Changes to a minibinder against bacterial inosine-5'-monophosphate dehydrogenase

An aspartate on a loop, flanked by a lysine and a leucine, marked this site on bacterial inosine-5'-monophosphate dehydrogenase, an enzyme of guanine nucleotide synthesis. All structures and outcomes here were computed, and no affinity was measured.

Target sequence: MQSTTVKDWMKDLVVFINPDATVTEGLALMRHRYSDSLIIEKTSDNAAYGIVTSIDISDKIVAQGKNPAETKMRELMVSPVITVPLNMVIGECADLMLKHHIHHLPVADNSGNIVGMISSSDFLVVAEAMGTNFKERSLH

Starting binder: MLKIKIKGEEQDATPIVKRAIRIFLKEGRKEITPGKVWTLMYYMVEYDGMDPDLKEEGLRELIKNFDELKKIFEEVKNE

The two are predicted to dock like this:
Amino acid sequence: MQSTTVKDWMKDLVVFINPDATVTEGLALMRHRYSDSLIIEKTSDNAAYGIVTSIDISDKIVAQGKNPAETKMRELMVSPVITVPLNMVIGECADLMLKHHIHHLPVADNSGNIVGMISSSDFLVVAEAMGTNFKERSLH
Amino acid sequence: MLKIKIKGEEQDATPIVKRAIRIFLKEGRKEITPGKVWTLMYYMVEYDGMDPDLKEEGLRELIKNFDELKKIFEEVKNE
Repeated sequence: MQSTTVKDWMKDLVVFINPDATVTEGLALMRHRYSDSLIIEKTSDNAAYGIVTSIDISDKIVAQGKNPAETKMRELMVSPVITVPLNMVIGECADLMLKHHIHHLPVADNSGNIVGMISSSDFLVVAEAMGTNFKERSLH
Repeated sequence: MLKIKIKGEEQDATPIVKRAIRIFLKEGRKEITPGKVWTLMYYMVEYDGMDPDLKEEGLRELIKNFDELKKIFEEVKNE
């Protein structure tokens, strides 16, 4: 049974890491979980989630000559994270990602909890496998 | 029976998928959606030793056969 919203197409295995973890620990977690993004957990001092991608790490660590064993995730993260709601129509989500060059979008519920993730590459794999052309698909 | 085609060879994925579904349910999930097939693939790689290089091909095949996957999901859920 097919669905037309973010809820049905999102990956629900979201990988979280503490903002005080090192970049080395973040890279190991990404490798272990087969993920190219991490959600940076809230703390008592910072009530907003962050996000770090493997490309962000490559760009910031390599380009700036930083030592990943001595750099913390909070130093690289983008915070607050931008999210999309569960009920967003898939075509709208795909258009937003492509138009604005966003490759990783966490999905939040009505309480602000991160409950899923859409990446542009994963999204295209699912869409291709379902034989879906977004312009030709009946959404109702 | 969940038959999928990997590298041109048809295989019965039912046993490995059932094991992944049991982990999936133990982790508190109640439903399967196309997007959540990613999590089943992760469990198959992590706990059954599936070749991680086959993850995308396996994902495509499971999604192509989603109706049968969903039947198996409900079967395991009702065990």

That aspartate was target D12. In the starting model it formed a salt bridge with binder R29, accepted a hydrogen bond from T39 and lay against K36. Binder T33 and G35 hydrogen-bonded to the backbone of target D8. Binder Y42 rested on target L13, R33 and Y34, while R60 paired with target E128. Each trial altered the reference, meaning the best design so far.

With F24Y and L59R, the binder in trial 1 was predicted to grip the target far better. In helix 1, F24 had made no lasting contact, whereas the tyrosine hydroxyl reached target D12. In helix 3, L59 had only grazed target V125, and the arginine formed a salt bridge with D122. Binder W38 also shifted from target D122 and V125 to L13 and Y34. Both new side chains suited acidic partners, though neither could be credited alone. This design became the reference.

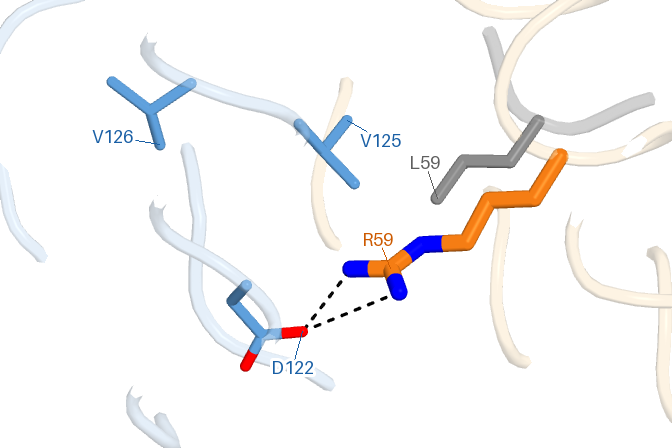
L59R near target D122, V125 and V126, with the old side chain gray, the new one orange and target residues blue. Dashes in these pictures mark polar contacts in a single prediction; the discussion ignores those that don't recur across predictions.

The K36I and K64L mutant of trial 2 was expected to bind far less avidly than the reference. K36, in helix 2, had lain against target D12, and K64, in helix 3, had brushed E128. The variant could not be placed reliably on the target. Replacing lysines with hydrocarbon beside carboxylates may have been costly, but the changes were not separated.

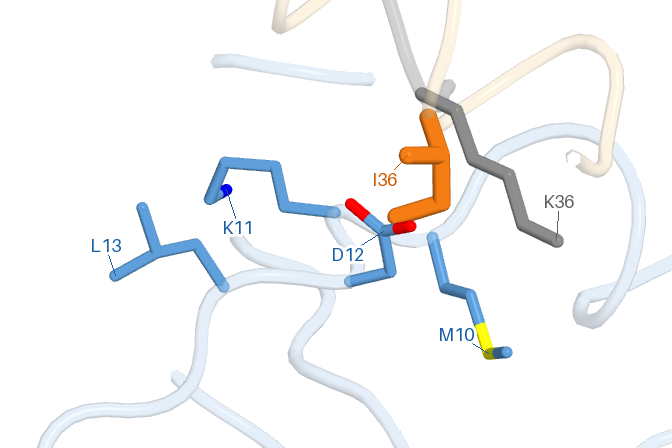
K36I laid onto the earlier design's pose, near target K11, D12 and L13.

With D67P in trial 3, the modelled complex seemed much more loosely bound. D67 had no persistent target contact, yet the variant's placement became uncertain. Proline lacks a backbone amide hydrogen, so it may have distorted helix 3.

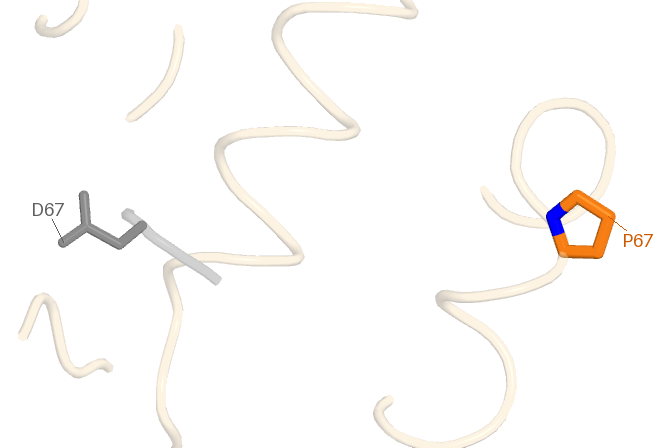
D67P laid onto the earlier design's pose, with no target residue close enough to draw.

K55Y, in trial 4, was predicted to be highly detrimental to binding. Both side chains at this helix 3 position packed against target Y34, and binder R59 now sat near the similarly charged target K11. The rigid ring may have fitted poorly, but the contacts did not establish a cause.

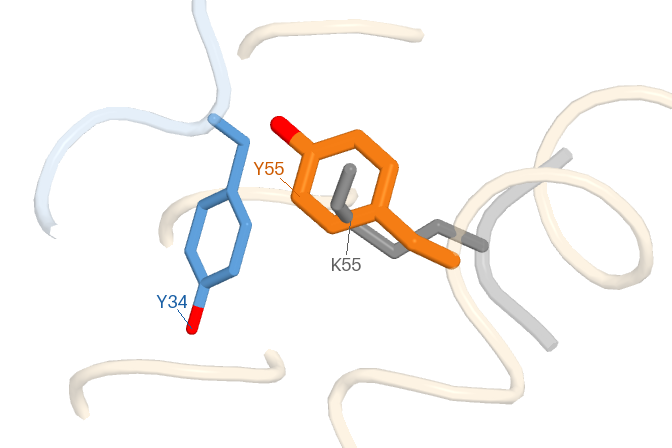
K55Y beside target Y34.

Trial 5 made K64R, and the prediction placed it about level with the reference. The lysine's faint contact with target E128 disappeared, and binder R59 again approached target K11. Position 64 appeared peripheral enough to accept either basic residue, and the lysine stayed.

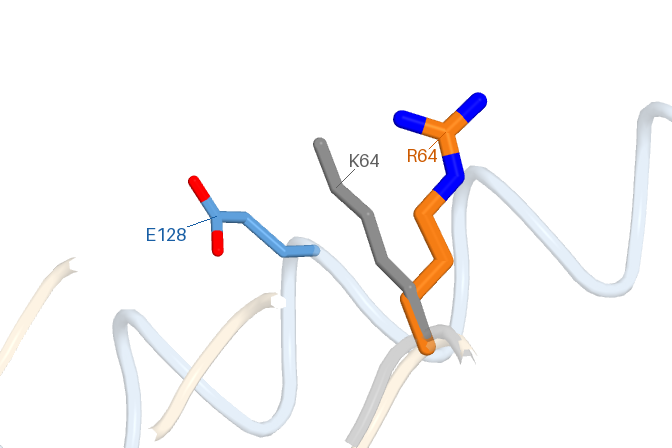
K64R near target E128.

With Y42W in trial 6, the binder was predicted to grip far worse. The tryptophan in helix 2 still covered target L13, R33 and Y34, but binder Y24 lost its hydrogen bond to target D12, R29 stopped packing there, and R59 neared target K11. The larger ring may have nudged the binder away from the aspartate.

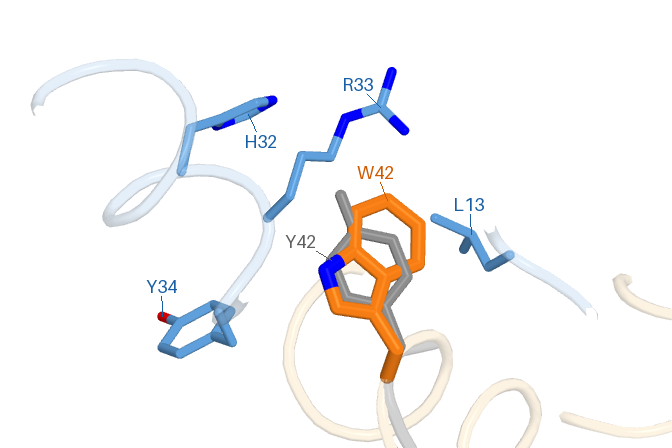
Y42W among target L13, R33 and Y34.

The K55L mutant of trial 7 was expected to bind more avidly, and it became the reference. Leucine packed on target Y34 as lysine had. Given the tyrosine result, a modest aliphatic group seemed to suit this ring better than either a charge or another ring. Binder R59 approached target K11 here too, so that proximity alone could not explain the earlier losses.

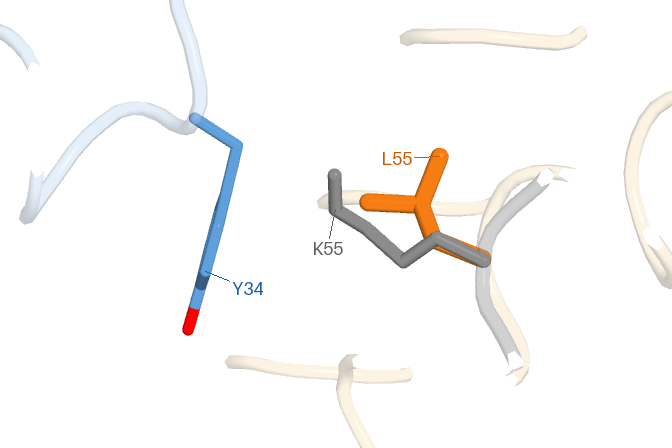
K55L beside target Y34.

With Y42L in trial 8, the modelled complex seemed about as tightly bound. Leucine kept the contact with target Y34 but gave up L13 and R33. Binder R29, P34 and W38 also lost packing on target D12, M1 and Y34, respectively. The contacts did not explain this tolerance, and Y42 was retained.

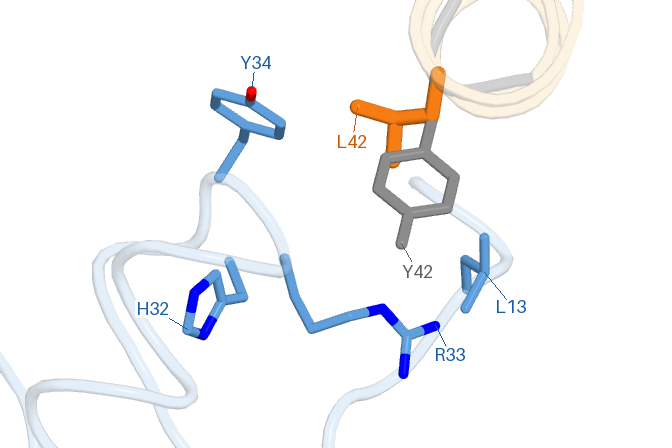
Y42L near target L13, R33 and Y34.

G35A with K36Q, in trial 9, was predicted to be severely detrimental to binding. G35 had shared a backbone hydrogen bond with target D8, and K36 had lain on D12. No dependable binding arrangement emerged. Even a methyl group might have crowded so close a backbone approach, although the glutamine could also have contributed.

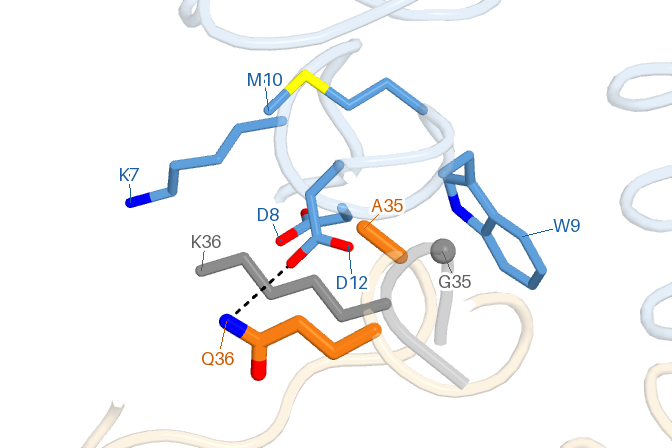
G35A and K36Q near target D8, W9 and D12.

Trial 10 combined K36S and E46N, and the prediction placed it above the reference. Serine hydrogen-bonded to target D12 where lysine had only packed, while binder R29 lost its packing there. Further along helix 2, E46 had skimmed target H32 and Y34, and asparagine skimmed only H32. The new hydrogen bond was a plausible cause, though removing the negative charge could also have helped. Both changes were carried forward.

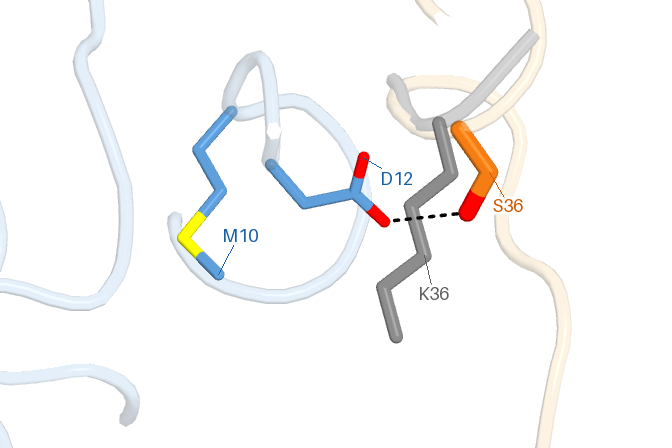
K36S near target M10 and D12.

With R29E and Y43H in trial 11, the binder was predicted to grip worse. The loop arginine had engaged both the backbone and the carboxylate of target D12, whereas glutamate set a negative charge beside it. In helix 2, histidine lost Y43's marginal contact with target L13. Charge reversal seemed the likelier cause, but was not tested alone.

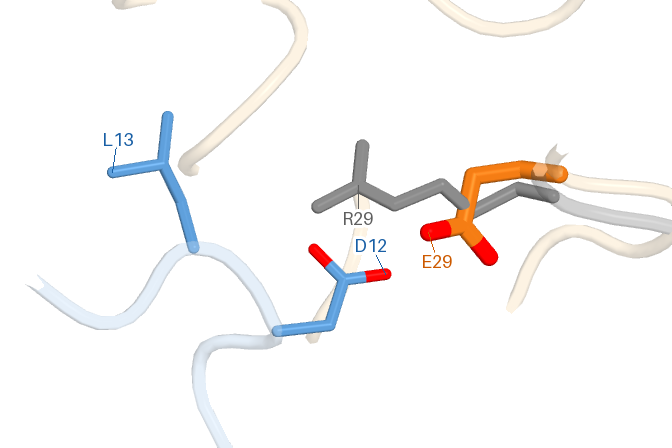
R29E near target D12 and L13.

The G35V and Y42E mutant of trial 12 was expected to bind far less avidly, and its position on the target was uncertain. Valine added a branched side chain where the backbone had met target D8. Glutamate replaced the ring that had covered target L13, R33 and Y34. Either crowding or a charge on that partly hydrophobic surface could have been responsible.

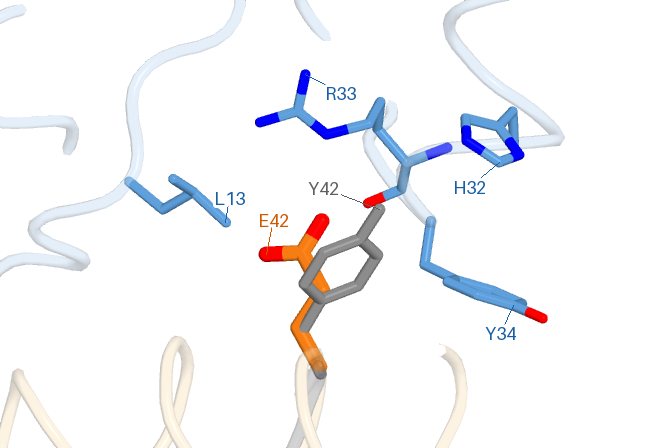
Y42E laid onto the earlier design's pose, near target L13, R33 and Y34.

With Y24F and I63M in trial 13, the modelled complex seemed much more loosely bound. Without its hydroxyl, residue 24 lost the hydrogen bond to target D12 and scarcely reached it. Methionine in helix 3 kept isoleucine's packing on target W9 and added V125. The result fitted an important role for the hydroxyl, though methionine could not be ruled out.

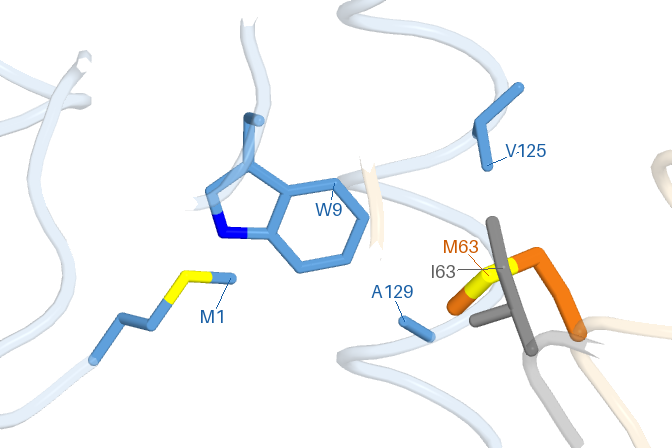
I63M near target W9, V125 and A129.

S36K with V37T, in trial 14, was predicted to be detrimental to binding. The restored lysine packed on target D12 without serine's hydrogen bond, and neither residue at 37 made lasting contact. Binder R29 and I63 gained packing on target D12 and V125, respectively, while T39 lost it on L13. This again suggested a preference for serine, without isolating it.

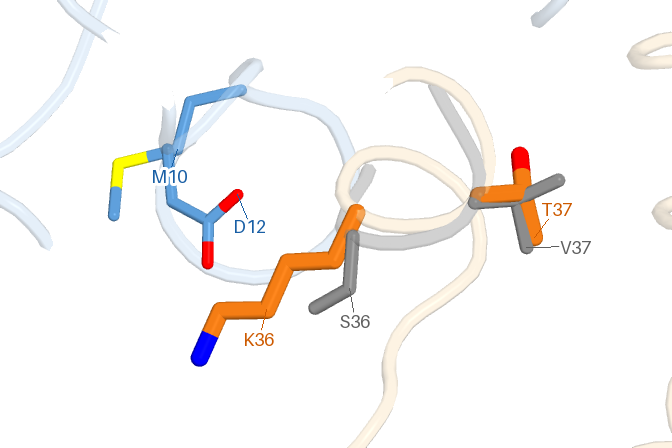
S36K and V37T near target M10 and D12.

Trial 15 paired Y42D with R60Y, and the prediction placed it below the reference. Aspartate kept contact with target L13 and formed a salt bridge with R33, but left Y34. In helix 3, tyrosine packed on target E128 without arginine's salt bridge. Binder T39 gained a hydrogen bond to the backbone of target L13, while W38 lost its packing there. The new polar contacts apparently did not cover the losses.

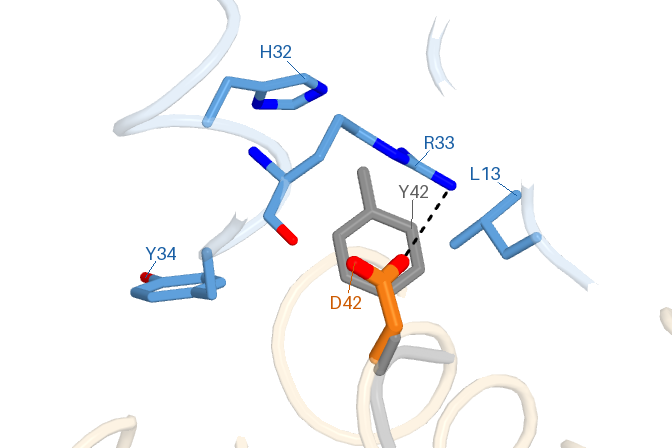
Y42D among target L13, R33 and Y34.

With P34I and Y42F in trial 16, the binder was predicted to grip about the same, and the reference stood. Isoleucine in helix 2 kept proline's contact with target W9, reached V126 and made a backbone hydrogen bond to D8. Phenylalanine preserved the packing on target L13, R33 and Y34. Binder R29 lost its salt bridge to target D12, and I63 left W9, so gains and losses may have cancelled.

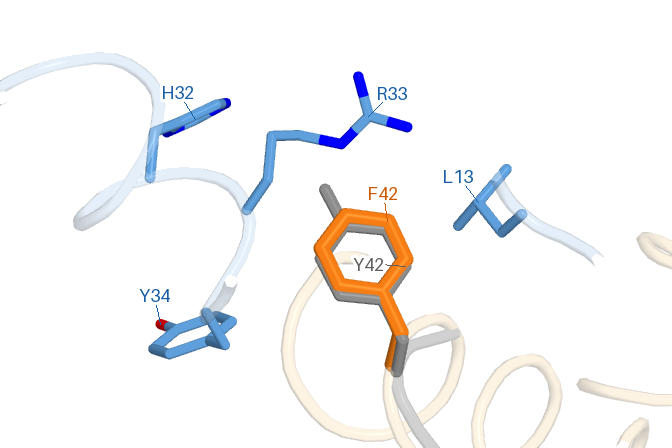
Y42F among target L13, R33 and Y34.

The best design was that of trial 10, carrying F24Y, K36S, E46N, K55L and L59R. Its modelled interface was confident, and it was predicted to bind far better than the start.

Final binder: MLKIKIKGEEQDATPIVKRAIRIYLKEGRKEITPGSVWTLMYYMVNYDGMDPDLLEEGRRELIKNFDELKKIFEEVKNE

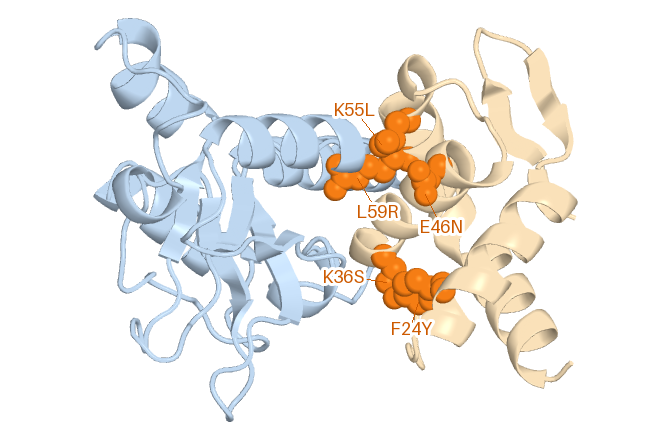
The final complex, with the target pale blue, the binder pale orange and side chains that differ from the start as orange spheres.

Overall, the predictions favored surrounding target D12 with hydroxyl groups from binder Y24, S36 and T39, supported by R29. They favored glycine at binder 35, where the backbone met target D8, and arginines at 59 and 60 opposite target D122 and E128. Binder W38 and Y42 covered the surface around target L13 and Y34, with leucine, and probably phenylalanine, tolerated at 42. Leucine was preferred at 55, although its contact with target Y34 was not evident in the final model.

The predictions argued against tryptophan at binder 42, tyrosine at 55 and proline at 67. Designs with acids at 29 or 42, larger residues at 35, or isoleucine or glutamine at 36 also fared worse, though each carried a second change that could have shared the blame.